User: My target is protein Tpau_2998 from Tsukamurella paurometabola, possibly just one domain of it. Where does my antibody Fv sit on it?

Target: MQPVESSAIEAAGYDPAEQILALRFTGGATYLYYEVPPEVFDDLLAAESTGRFVNGIVKPRFRAVAL

Starting Fv: VH: QVQLVQSGAEVKKPGASVKVSCKASGYTEDVRSMNWMRQAPGQGLEWMGWINLDSSYSKYADKFQGRVTFTLDTSISTAYMELSRLRSDDTAVYYCARDRGEEGIDLAYWGQGTLVTVSS VL: DVVMTQSPLSLPVTLGQPASISCRSSQSLLNLFGATFLHWYLQKPGQSPQLLIYKVSNRFSGVPDRFSGSGSGTDFTLKISRVEAEDVGVYYCMQLLRGSITFGQGTKLEIK

Computed backbone of the complex, before any changes:
Amino acid sequence: MQPVESSAIEAAGYDPAEQILALRFTGGATYLYYEVPPEVFDDLLAAESTGRFVNGIVKPRFRAVAL
Amino acid sequence: QVQLVQSGAEVKKPGASVKVSCKASGYTEDVRSMNWMRQAPGQGLEWMGWINLDSSYSKYADKFQGRVTFTLDTSISTAYMELSRLRSDDTAVYYCARDRGEEGIDLAYWGQGTLVTVSS
Amino acid sequence: DVVMTQSPLSLPVTLGQPASISCRSSQSLLNLFGATFLHWYLQKPGQSPQLLIYKVSNRFSGVPDRFSGSGSGTDFTLKISRVEAEDVGVYYCMQLLRGSITFGQGTKLEIK
């Protein structure tokens, strides 16, 4: 997990072997997203707005499980 | 409490299609997916795929890719599974199920099952 | 695809005695974030499956404490400390590693 510059997301992590993206949201909840290509994680880290990227790209496409 | 009520039993001929409904009550904002499973008589459980309840994005298990379609009607809180070009080995009880939306709990709530019989 | 193998497939048990069911995955269910999504279900005769244990060892709401789960990596076990008549049915393990769900073959528990 590494910190991110976002008011909605505190940290992001990525497991490249399993292709799992982890997002910790403001308020402490963490979600795992499955089958996330590594380029999506790279794009998340480079996004102008991490929060908008998550809501527009990640949440609609990838299965999530709350930790 | 979340309840999932499925449509009634169906009898179909080979080559036909079937559409099973799954109506949810007690919906919460934390629910993210609906999963579909089937169970042939005397056999184990088989996952068919899932649908994102917010975006309608669907993923199908490889075995069913090209024959199954998942859809939603959010106005009546109902998910659908349609299986086409039915064969006799598609005879099974079909289930919808979804997670609790928290604590990593998956498939906590199941419908009662829908028997689909495919016979000539 | 991850293959889940249960043992035994048939489990006759004397009422009041312990029972143990094994589930083995073809690949490790570990990930870097520390959660293992391995769940156990019971399907009683004529009923839909019901969740018993989630994430290896956590009992779902309303599940008696005679049910316990353990394991890690590829090897997982469901235990019933004292089998009761209401425990009859088919037990399934289930995994979620890469967004696809796989069930074990099922273990039929019956009172002998």
């Amino acid at each position: 997990m590494q910190p991110v510059e976002s008011s909605a997301i505190e940290a992001a992590g990525y497991d490249p072997a399993e292709q799992i993206l982890a997002l910790r949201f403001t308020g402490g909840a963490t979600y795992l997203y499955y089958e996330v290509p590594p380029e999506v994680f790279d794009d998340l880290l480079a996004a102008e707005s991490t929060g908008r990227f998550v809501n527009g790209i990640v949440k609609p496409r990838f299965r999530a499980v709350a930790l | 409490q979340v309840q999932l009520v499925q449509s009634g039993a169906e009898v179909k001929k080979p080559g036909a299609s079937v559409k099973v409904s799954c109506k949810a009550s007690g919906y919460t904002e934390d629910v993210r997916s609906m999963n579909w499973m089937r169970q042939a008589p005397g056999q184990g459980l088989e996952w068919m795929g899932w649908i994102n309840l917010d975006s309608s994005y669907s993923k199908y298990a490889d075995k069913f890719q090209g024959r199954v379609t998942f859809t939603l009607d959010t106005s009546i809180s109902t998910a659908y599974m349609e299986l086409s070009r039915l064969r006799s080995d598609d005879t099974a009880v079909y289930y919808c199920a979804r997670d609790r939306g928290e604590e990593g709990i998956d498939l906590a709530y199941w419908g009662q099952g829908t028997l689909v019989t495919v016979s000539s | 695809d991850v293959v889940m193998t249960q043992s035994p497939l048939s489990l006759p048990v004397t009422l009041g005695q312990p029972a143990s069911i094994s589930c083995r995955s073809s690949q490790s269910l570990l990930n870097l974030f520390g959660a293992t999504f391995l769940h156990w279900y019971l399907q009683k005769p004529g009923q839909s499956p019901q969740l018993l244990i989630y994430k290896v060892s956590n009992r779902f709401s309303g599940v008696p404490d005679r049910f316990s789960g353990s394991g890690s990596g590829t090897d997982f076990t469901l235990k019933i400390s004292r089998v009761e008549a209401e425990d009859v049915g088919v037990y399934y393990c289930m995994q979620l590693l890469r967004g696809s769900i796989t069930f074990g073959q099922g273990t039929k528990l019956e009172i002998k």

Model: The site spans strand residues including I20, L32, Y34 and V65, a helical turn at K59 to R61, and loop residues including E18, E35 and R63. All structures and binding outcomes here are computed, not measured. Numbering runs sequentially along each chain.

User: What's the likely effect of heavy-chain E103→S? The glutamate only grazes target A66.

Model: Likely a gain in binding, so this variant becomes the best design so far. Serine also just grazes A66, and the contacts don't explain the improvement.

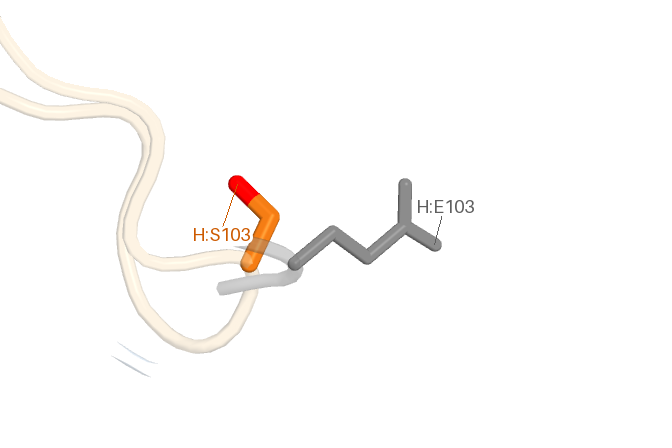
Heavy-chain E103→S, with the old side chain gray and the new orange; target residues, blue elsewhere, are too distant to draw. Here and below, any dashes link polar atoms that lie close in one sampled model; the text follows the consensus of the predictions, so the two can differ.

User: I'm worried heavy-chain S33→Y might wreck binding. Should I be? The serine brushes target R63.

Model: No, predicted binding is about the same, so serine stays. Tyrosine lies against R63 and hydrogen-bonds to the target's A64 backbone, but heavy-chain N35 and N52 lose hydrogen bonds, perhaps cancelling the benefit.

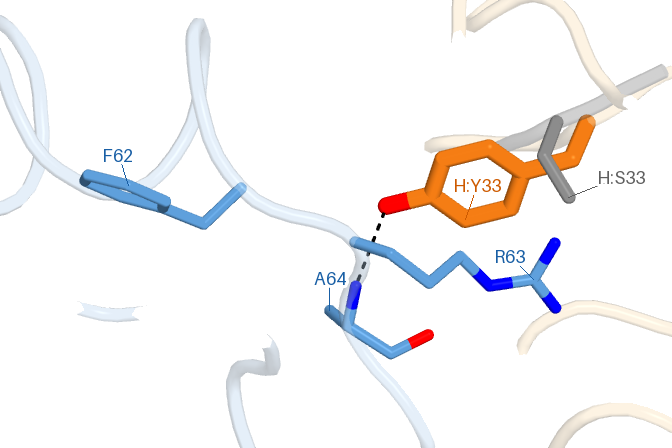
Heavy-chain S33→Y beside target F62, R63 and A64.

User: Imagine changing only light-chain L96→Y, where leucine rests against target Y34. How would affinity compare?

Model: Predicted affinity is far lower, and leucine stays. No reliable pose emerges, so I can only guess that the ring is too bulky here.

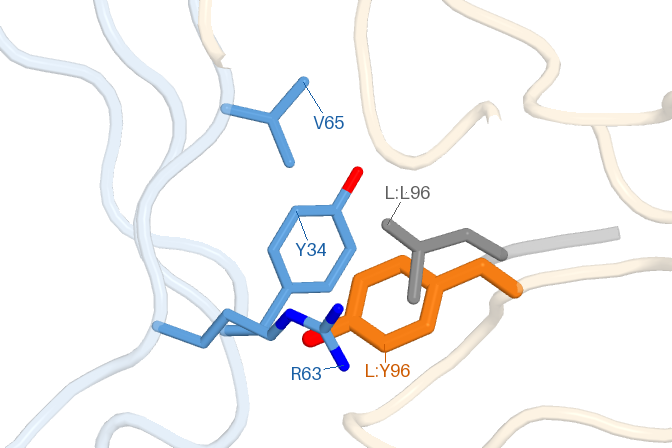
Light-chain L96→Y with target Y34, R63 and V65.

User: Is binding gained or reduced with heavy-chain S33→Y plus light-chain L32→R, L97→K and R98→T? In that order, the old residues brush target R63, contact D15, lean on E18 and salt-bridge to E18.

Model: Gained, in the prediction, and all four carry forward. The tyrosine lies against target R63 and hydrogen-bonds to the F62 and A64 backbone. The arginine contacts target D15 and bonds to the Y14 backbone, while the lysine takes over the E18 salt bridge and the threonine makes little contact. Since the tyrosine alone is neutral, the light-chain changes probably contribute, though none is isolated.

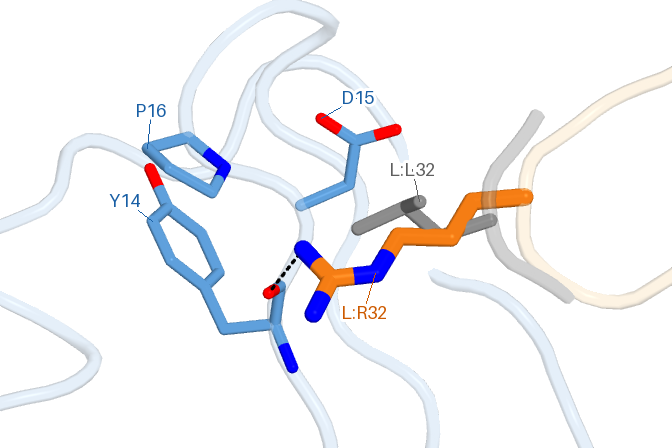
Light-chain L32→R near target Y14, D15 and P16.

User: What's the likely effect of heavy-chain N35→Q with light-chain R32→W, A35→T and L96→M? The old residues respectively skim target R63, engage Y14 and D15, skim L67 and press on Y34.

Model: Likely a loss in binding, so the variant is dropped. Glutamine stays marginal, threonine meets target L67 and methionine still reaches Y34. Tryptophan covers target Y14 and D15 without the hydrogen bond. Losing that bond and a positive charge beside D15 may hurt, but any of the four could be responsible.

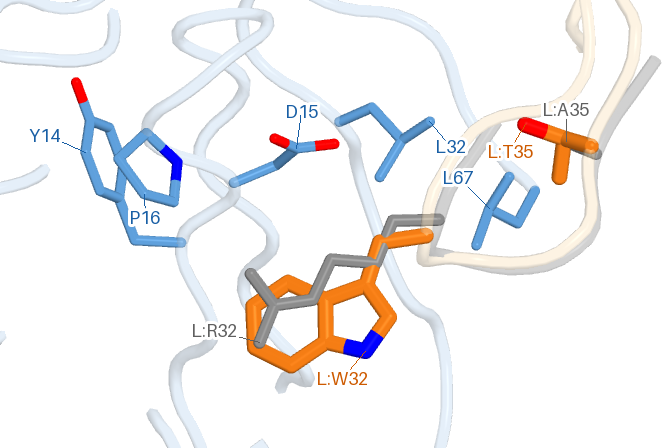
Light-chain R32→W and A35→T with target Y14, D15, P16, L32 and L67.

User: Should I worry about heavy-chain S55→I with light-chain K97→G? The serine hydrogen-bonds to the target's P60 backbone, and the lysine pairs with target E18.

Model: Yes, binding is predicted to worsen sharply, and neither is kept. There is no trustworthy pose, but neither new side chain can supply the old polar interaction, which may explain the drop.

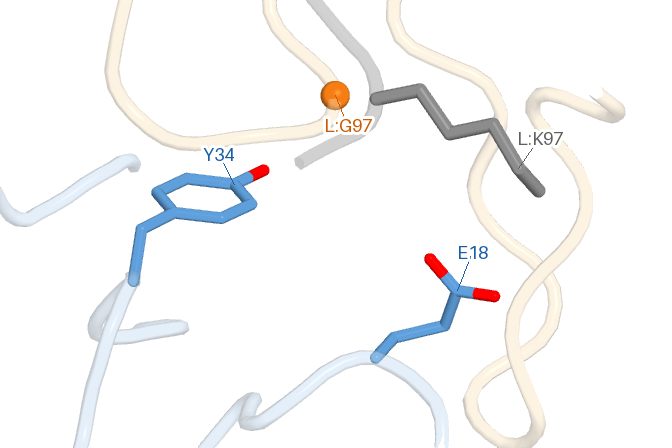
Light-chain K97→G beside target E18 and Y34.

User: Picture heavy-chain Y33→D, N52→I and D99→W with light-chain F37→M. On the target, the tyrosine holds F62 to A64, the asparagine bonds to the K59 backbone, the aspartate pairs with R63, and the phenylalanine covers L32, Y34 and V65. How would affinity compare?

Model: Expected affinity is lower, so these are set aside. Isoleucine lies along target R61 to R63, but the new aspartate and tryptophan hardly reach R63, and methionine keeps only V65. The lost bonds and aromatic packing probably outweigh the additions.

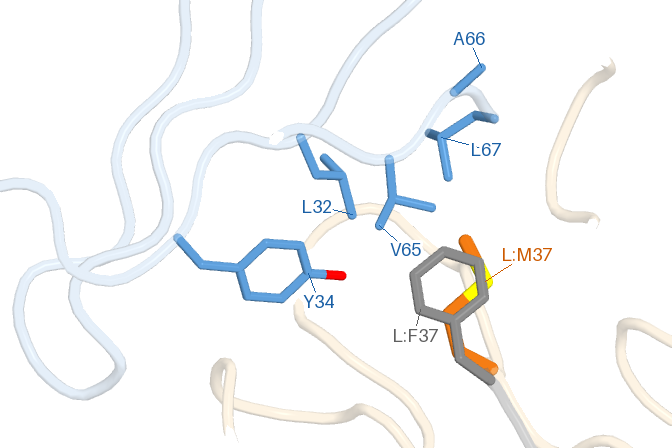
Light-chain F37→M with target L32, Y34 and V65 to L67.

User: Is binding gained or reduced with heavy-chain Y33→S and G101→E plus light-chain T98→R and S100→P? The tyrosine grips target F62 to A64, the glycine grazes Y31 and A66, the threonine grazes Y34 and E35, and the serine has no lasting contact.

Model: Reduced, as modelled, so nothing carries forward. Arginine reaches target A17 and E18, while glutamate and proline make only glancing contact. The tyrosine's bonds disappear, as does the salt bridge from heavy-chain D99 to target R63, and those losses may dominate.

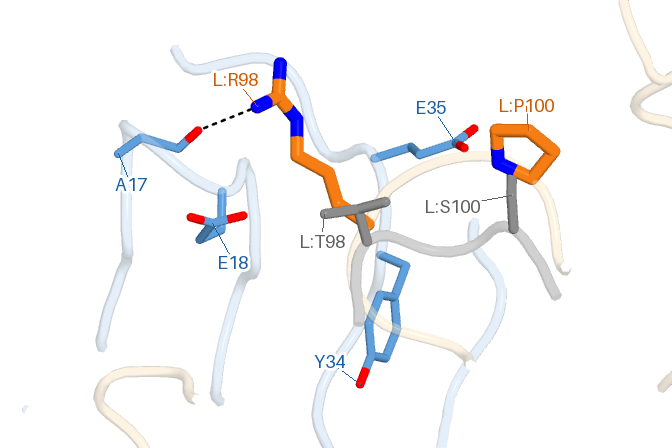
Light-chain T98→R and S100→P near target A17, E18, Y34 and E35.

User: What's the likely effect of heavy-chain Y33→V with light-chain A35→F? The tyrosine lies along target F62 to A64, and the alanine just reaches L67.

Model: Likely a large loss in binding, and both are discarded. The pose is too uncertain to read. Valine cannot make tyrosine's side-chain hydrogen bonds and phenylalanine might crowd target L67, but their effects can't be separated.

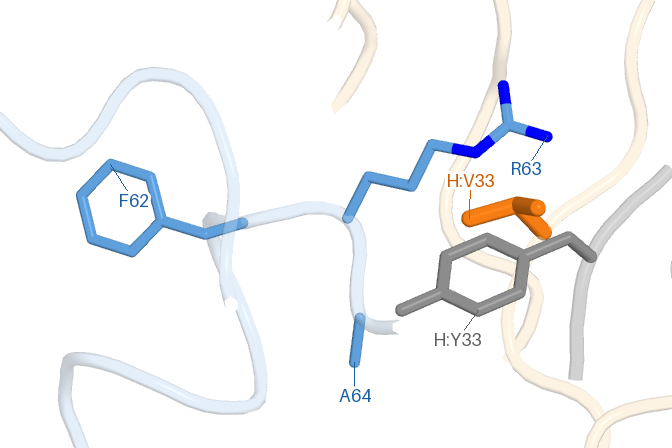
Heavy-chain Y33→V with target F62, R63 and A64.

User: I'm worried about heavy-chain D99→Q, since the aspartate salt-bridges to target R63. Should I be?

Model: Yes, binding is predicted to worsen, so aspartate stays. Neutral glutamine scarcely contacts R63, which suggests that the charge pairing matters in this design.

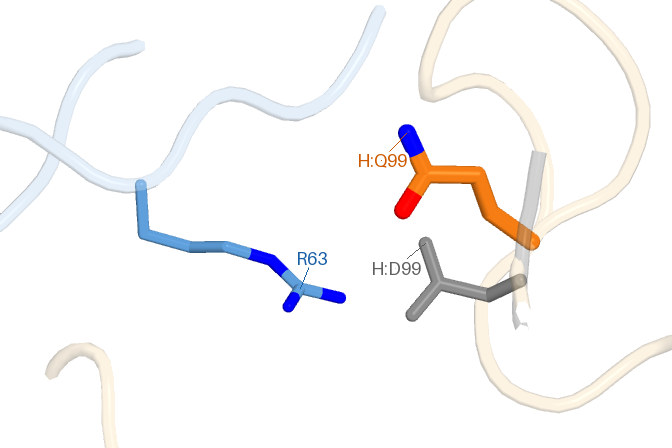
Heavy-chain D99→Q beside target R63.

User: Imagine heavy-chain G101→E with I105→P. The glycine skims target Y31 and A66, and the isoleucine sits against R63 and V65. How would affinity compare?

Model: Computed affinity is lower than for the best design so far, which stands. Neither new residue holds a steady target contact. Lost packing or an altered CDR-H3 shape could be responsible, since removing glycine and adding proline both restrict a backbone.

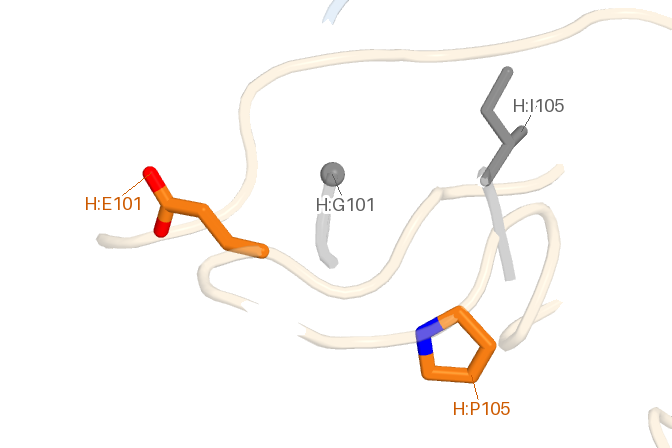
Heavy-chain G101→E and I105→P, with no target residue near enough to draw.

User: Is binding gained or reduced with light-chain F33→V? The ring nestles among target G13, Y14, D15, I20, A22 and L32.

Model: Greatly reduced, by prediction, so phenylalanine stays. Valine reaches only target L32 and L67, and the salt bridge from light-chain K97 to target E18 also goes. Valine is hydrophobic too, but apparently too small to cover this strand surface.

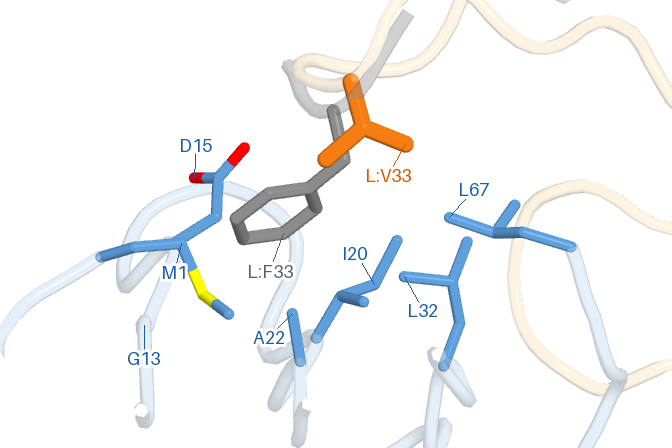
Light-chain F33→V amid target M1, G13, D15, I20, A22, L32 and L67.

User: What's the likely effect of heavy-chain I105→S with light-chain A35→G? The isoleucine contacts target R63 and V65, and the alanine brushes L67.

Model: Likely a gain in binding, making this the best design so far. Serine keeps the V65 contact and glycine still brushes L67. Heavy-chain N35 and the heavy-chain G104 backbone now hydrogen-bond to target R63, and heavy-chain S103 pairs backbone to backbone with target A66. Smaller residues may let the loops settle closer, though neither replacement can take sole credit.

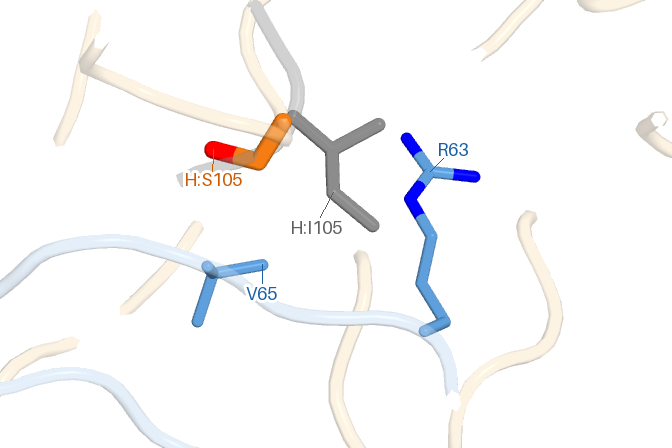
Heavy-chain I105→S with target R63 and V65.

User: Should I worry that heavy-chain K59→D might wreck binding? The lysine salt-bridges to target E35.

Model: No, it is predicted to leave binding about level, and lysine remains. Aspartate puts a negative charge near E35, so the contacts don't explain this tolerance. Perhaps that bridge contributes little.

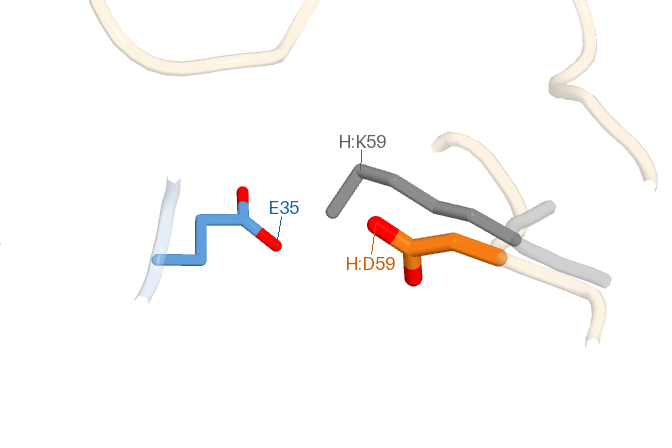
Heavy-chain K59→D beside target E35.

User: Suppose the only difference is light-chain S100→R, where serine has no stable target contact. How would affinity compare?

Model: Predicted affinity is slightly higher, and arginine carries forward. It rests against target E35 and forms a salt bridge, plausibly because its length spans a gap that serine cannot.

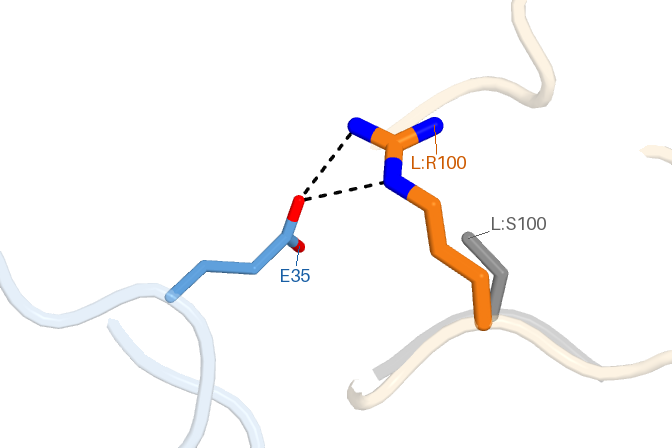
Light-chain S100→R beside target E35.

User: Is binding gained or reduced with light-chain R100→P, replacing that partner of target E35?

Model: Neither; modelled binding is roughly unchanged, and arginine stays. Proline hardly meets E35, but the backbones of light-chain L96 and K97 gain hydrogen bonds to target Y34, which may compensate.

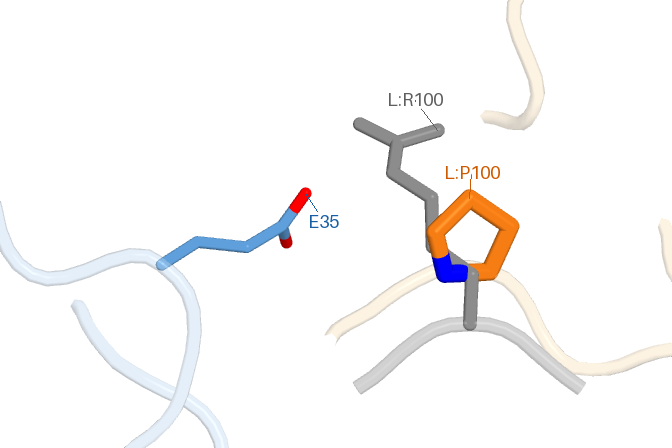
Light-chain R100→P near target E35.

User: What's the likely effect of heavy-chain V31→D? The valine makes no persistent contact with the target.

Model: Likely no real change, so valine remains. Aspartate finds no steady partner either, suggesting that this CDR-H1 side chain matters little to the interface.

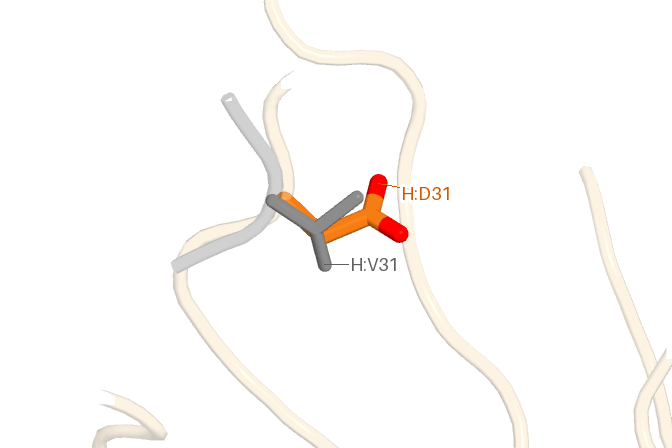
Heavy-chain V31→D, with no target residue close enough to show.

User: I'm worried about heavy-chain N35→E and K59→N with light-chain K55→W and R100→N. Should I be? In order, the old residues hydrogen-bond to target R63, pair with E35, graze A66 and L67, and pair with E35 again.

Model: No, predicted binding is comparable, and the variant isn't adopted. Glutamate salt-bridges to target R63 and tryptophan covers A66 and L67, while the bridges to target E35 give way to a hydrogen bond from heavy-chain N59. The gains and losses may balance.

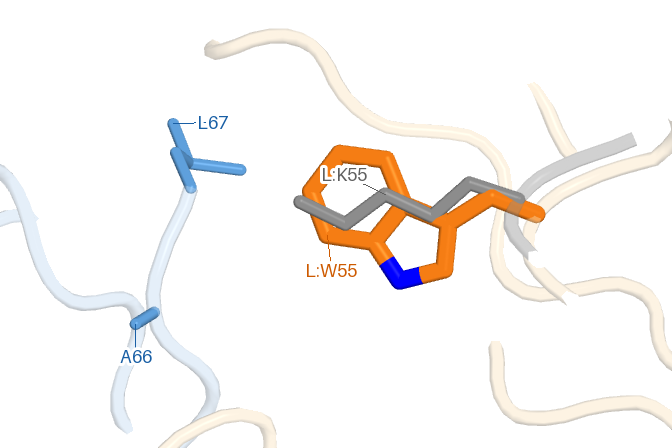
Light-chain K55→W with target A66 and L67.

User: Which design comes out best overall?

Model: The one with heavy-chain S33→Y, E103→S and I105→S, and light-chain L32→R, A35→G, L97→K, R98→T and S100→R. It is predicted to bind far better than the start, with a confidently modelled interface.

Its sequence: VH: QVQLVQSGAEVKKPGASVKVSCKASGYTEDVRYMNWMRQAPGQGLEWMGWINLDSSYSKYADKFQGRVTFTLDTSISTAYMELSRLRSDDTAVYYCARDRGESGSDLAYWGQGTLVTVSS VL: DVVMTQSPLSLPVTLGQPASISCRSSQSLLNRFGGTFLHWYLQKPGQSPQLLIYKVSNRFSGVPDRFSGSGSGTDFTLKISRVEAEDVGVYYCMQLKTGRITFGQGTKLEIK

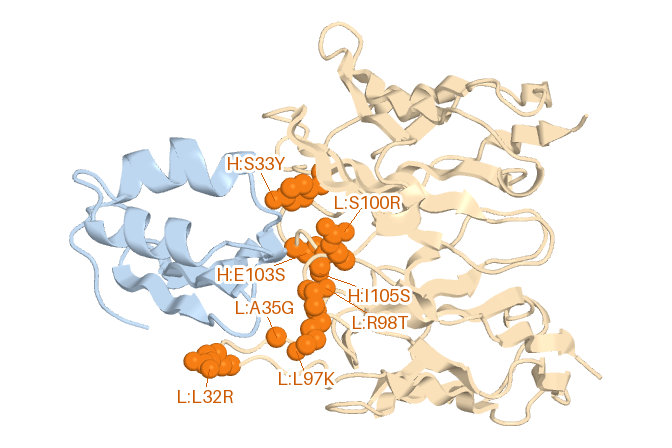
The whole final complex, with the target pale blue, the binder pale orange and side chains changed from the start as orange spheres.

User: So what does this target want from a binder?

Model: The predictions favor fitted hydrophobic side chains over the target's strands. The clearest cases are light-chain F33, whose ring covers the patch around target I20 and A22, and light-chain L96 against target Y34. Light-chain F37 near target V65 may help too.

Around target R63, they favor polar partners: an acid at heavy-chain 99, a hydrogen-bonding residue at heavy-chain 35 and, in combination with other replacements, heavy-chain Y33 reaching the neighboring target backbone. Serine suits heavy-chain 103, and small residues at heavy-chain 105 and light-chain 35 do well together.

Positive side chains at light-chain 32, 97 and 100 complement target D15, E18 and E35, though the first two are never tested alone and the E35 bridges appear replaceable.

The predictions argue against shrinking light-chain F33 to valine, enlarging light-chain L96 to tyrosine or neutralizing heavy-chain D99. On evidence from combined replacements only, they also discourage restricting the CDR-H3 backbone and giving up the hydrogen bonds from heavy-chain N52 and S55 to the target's helical turn.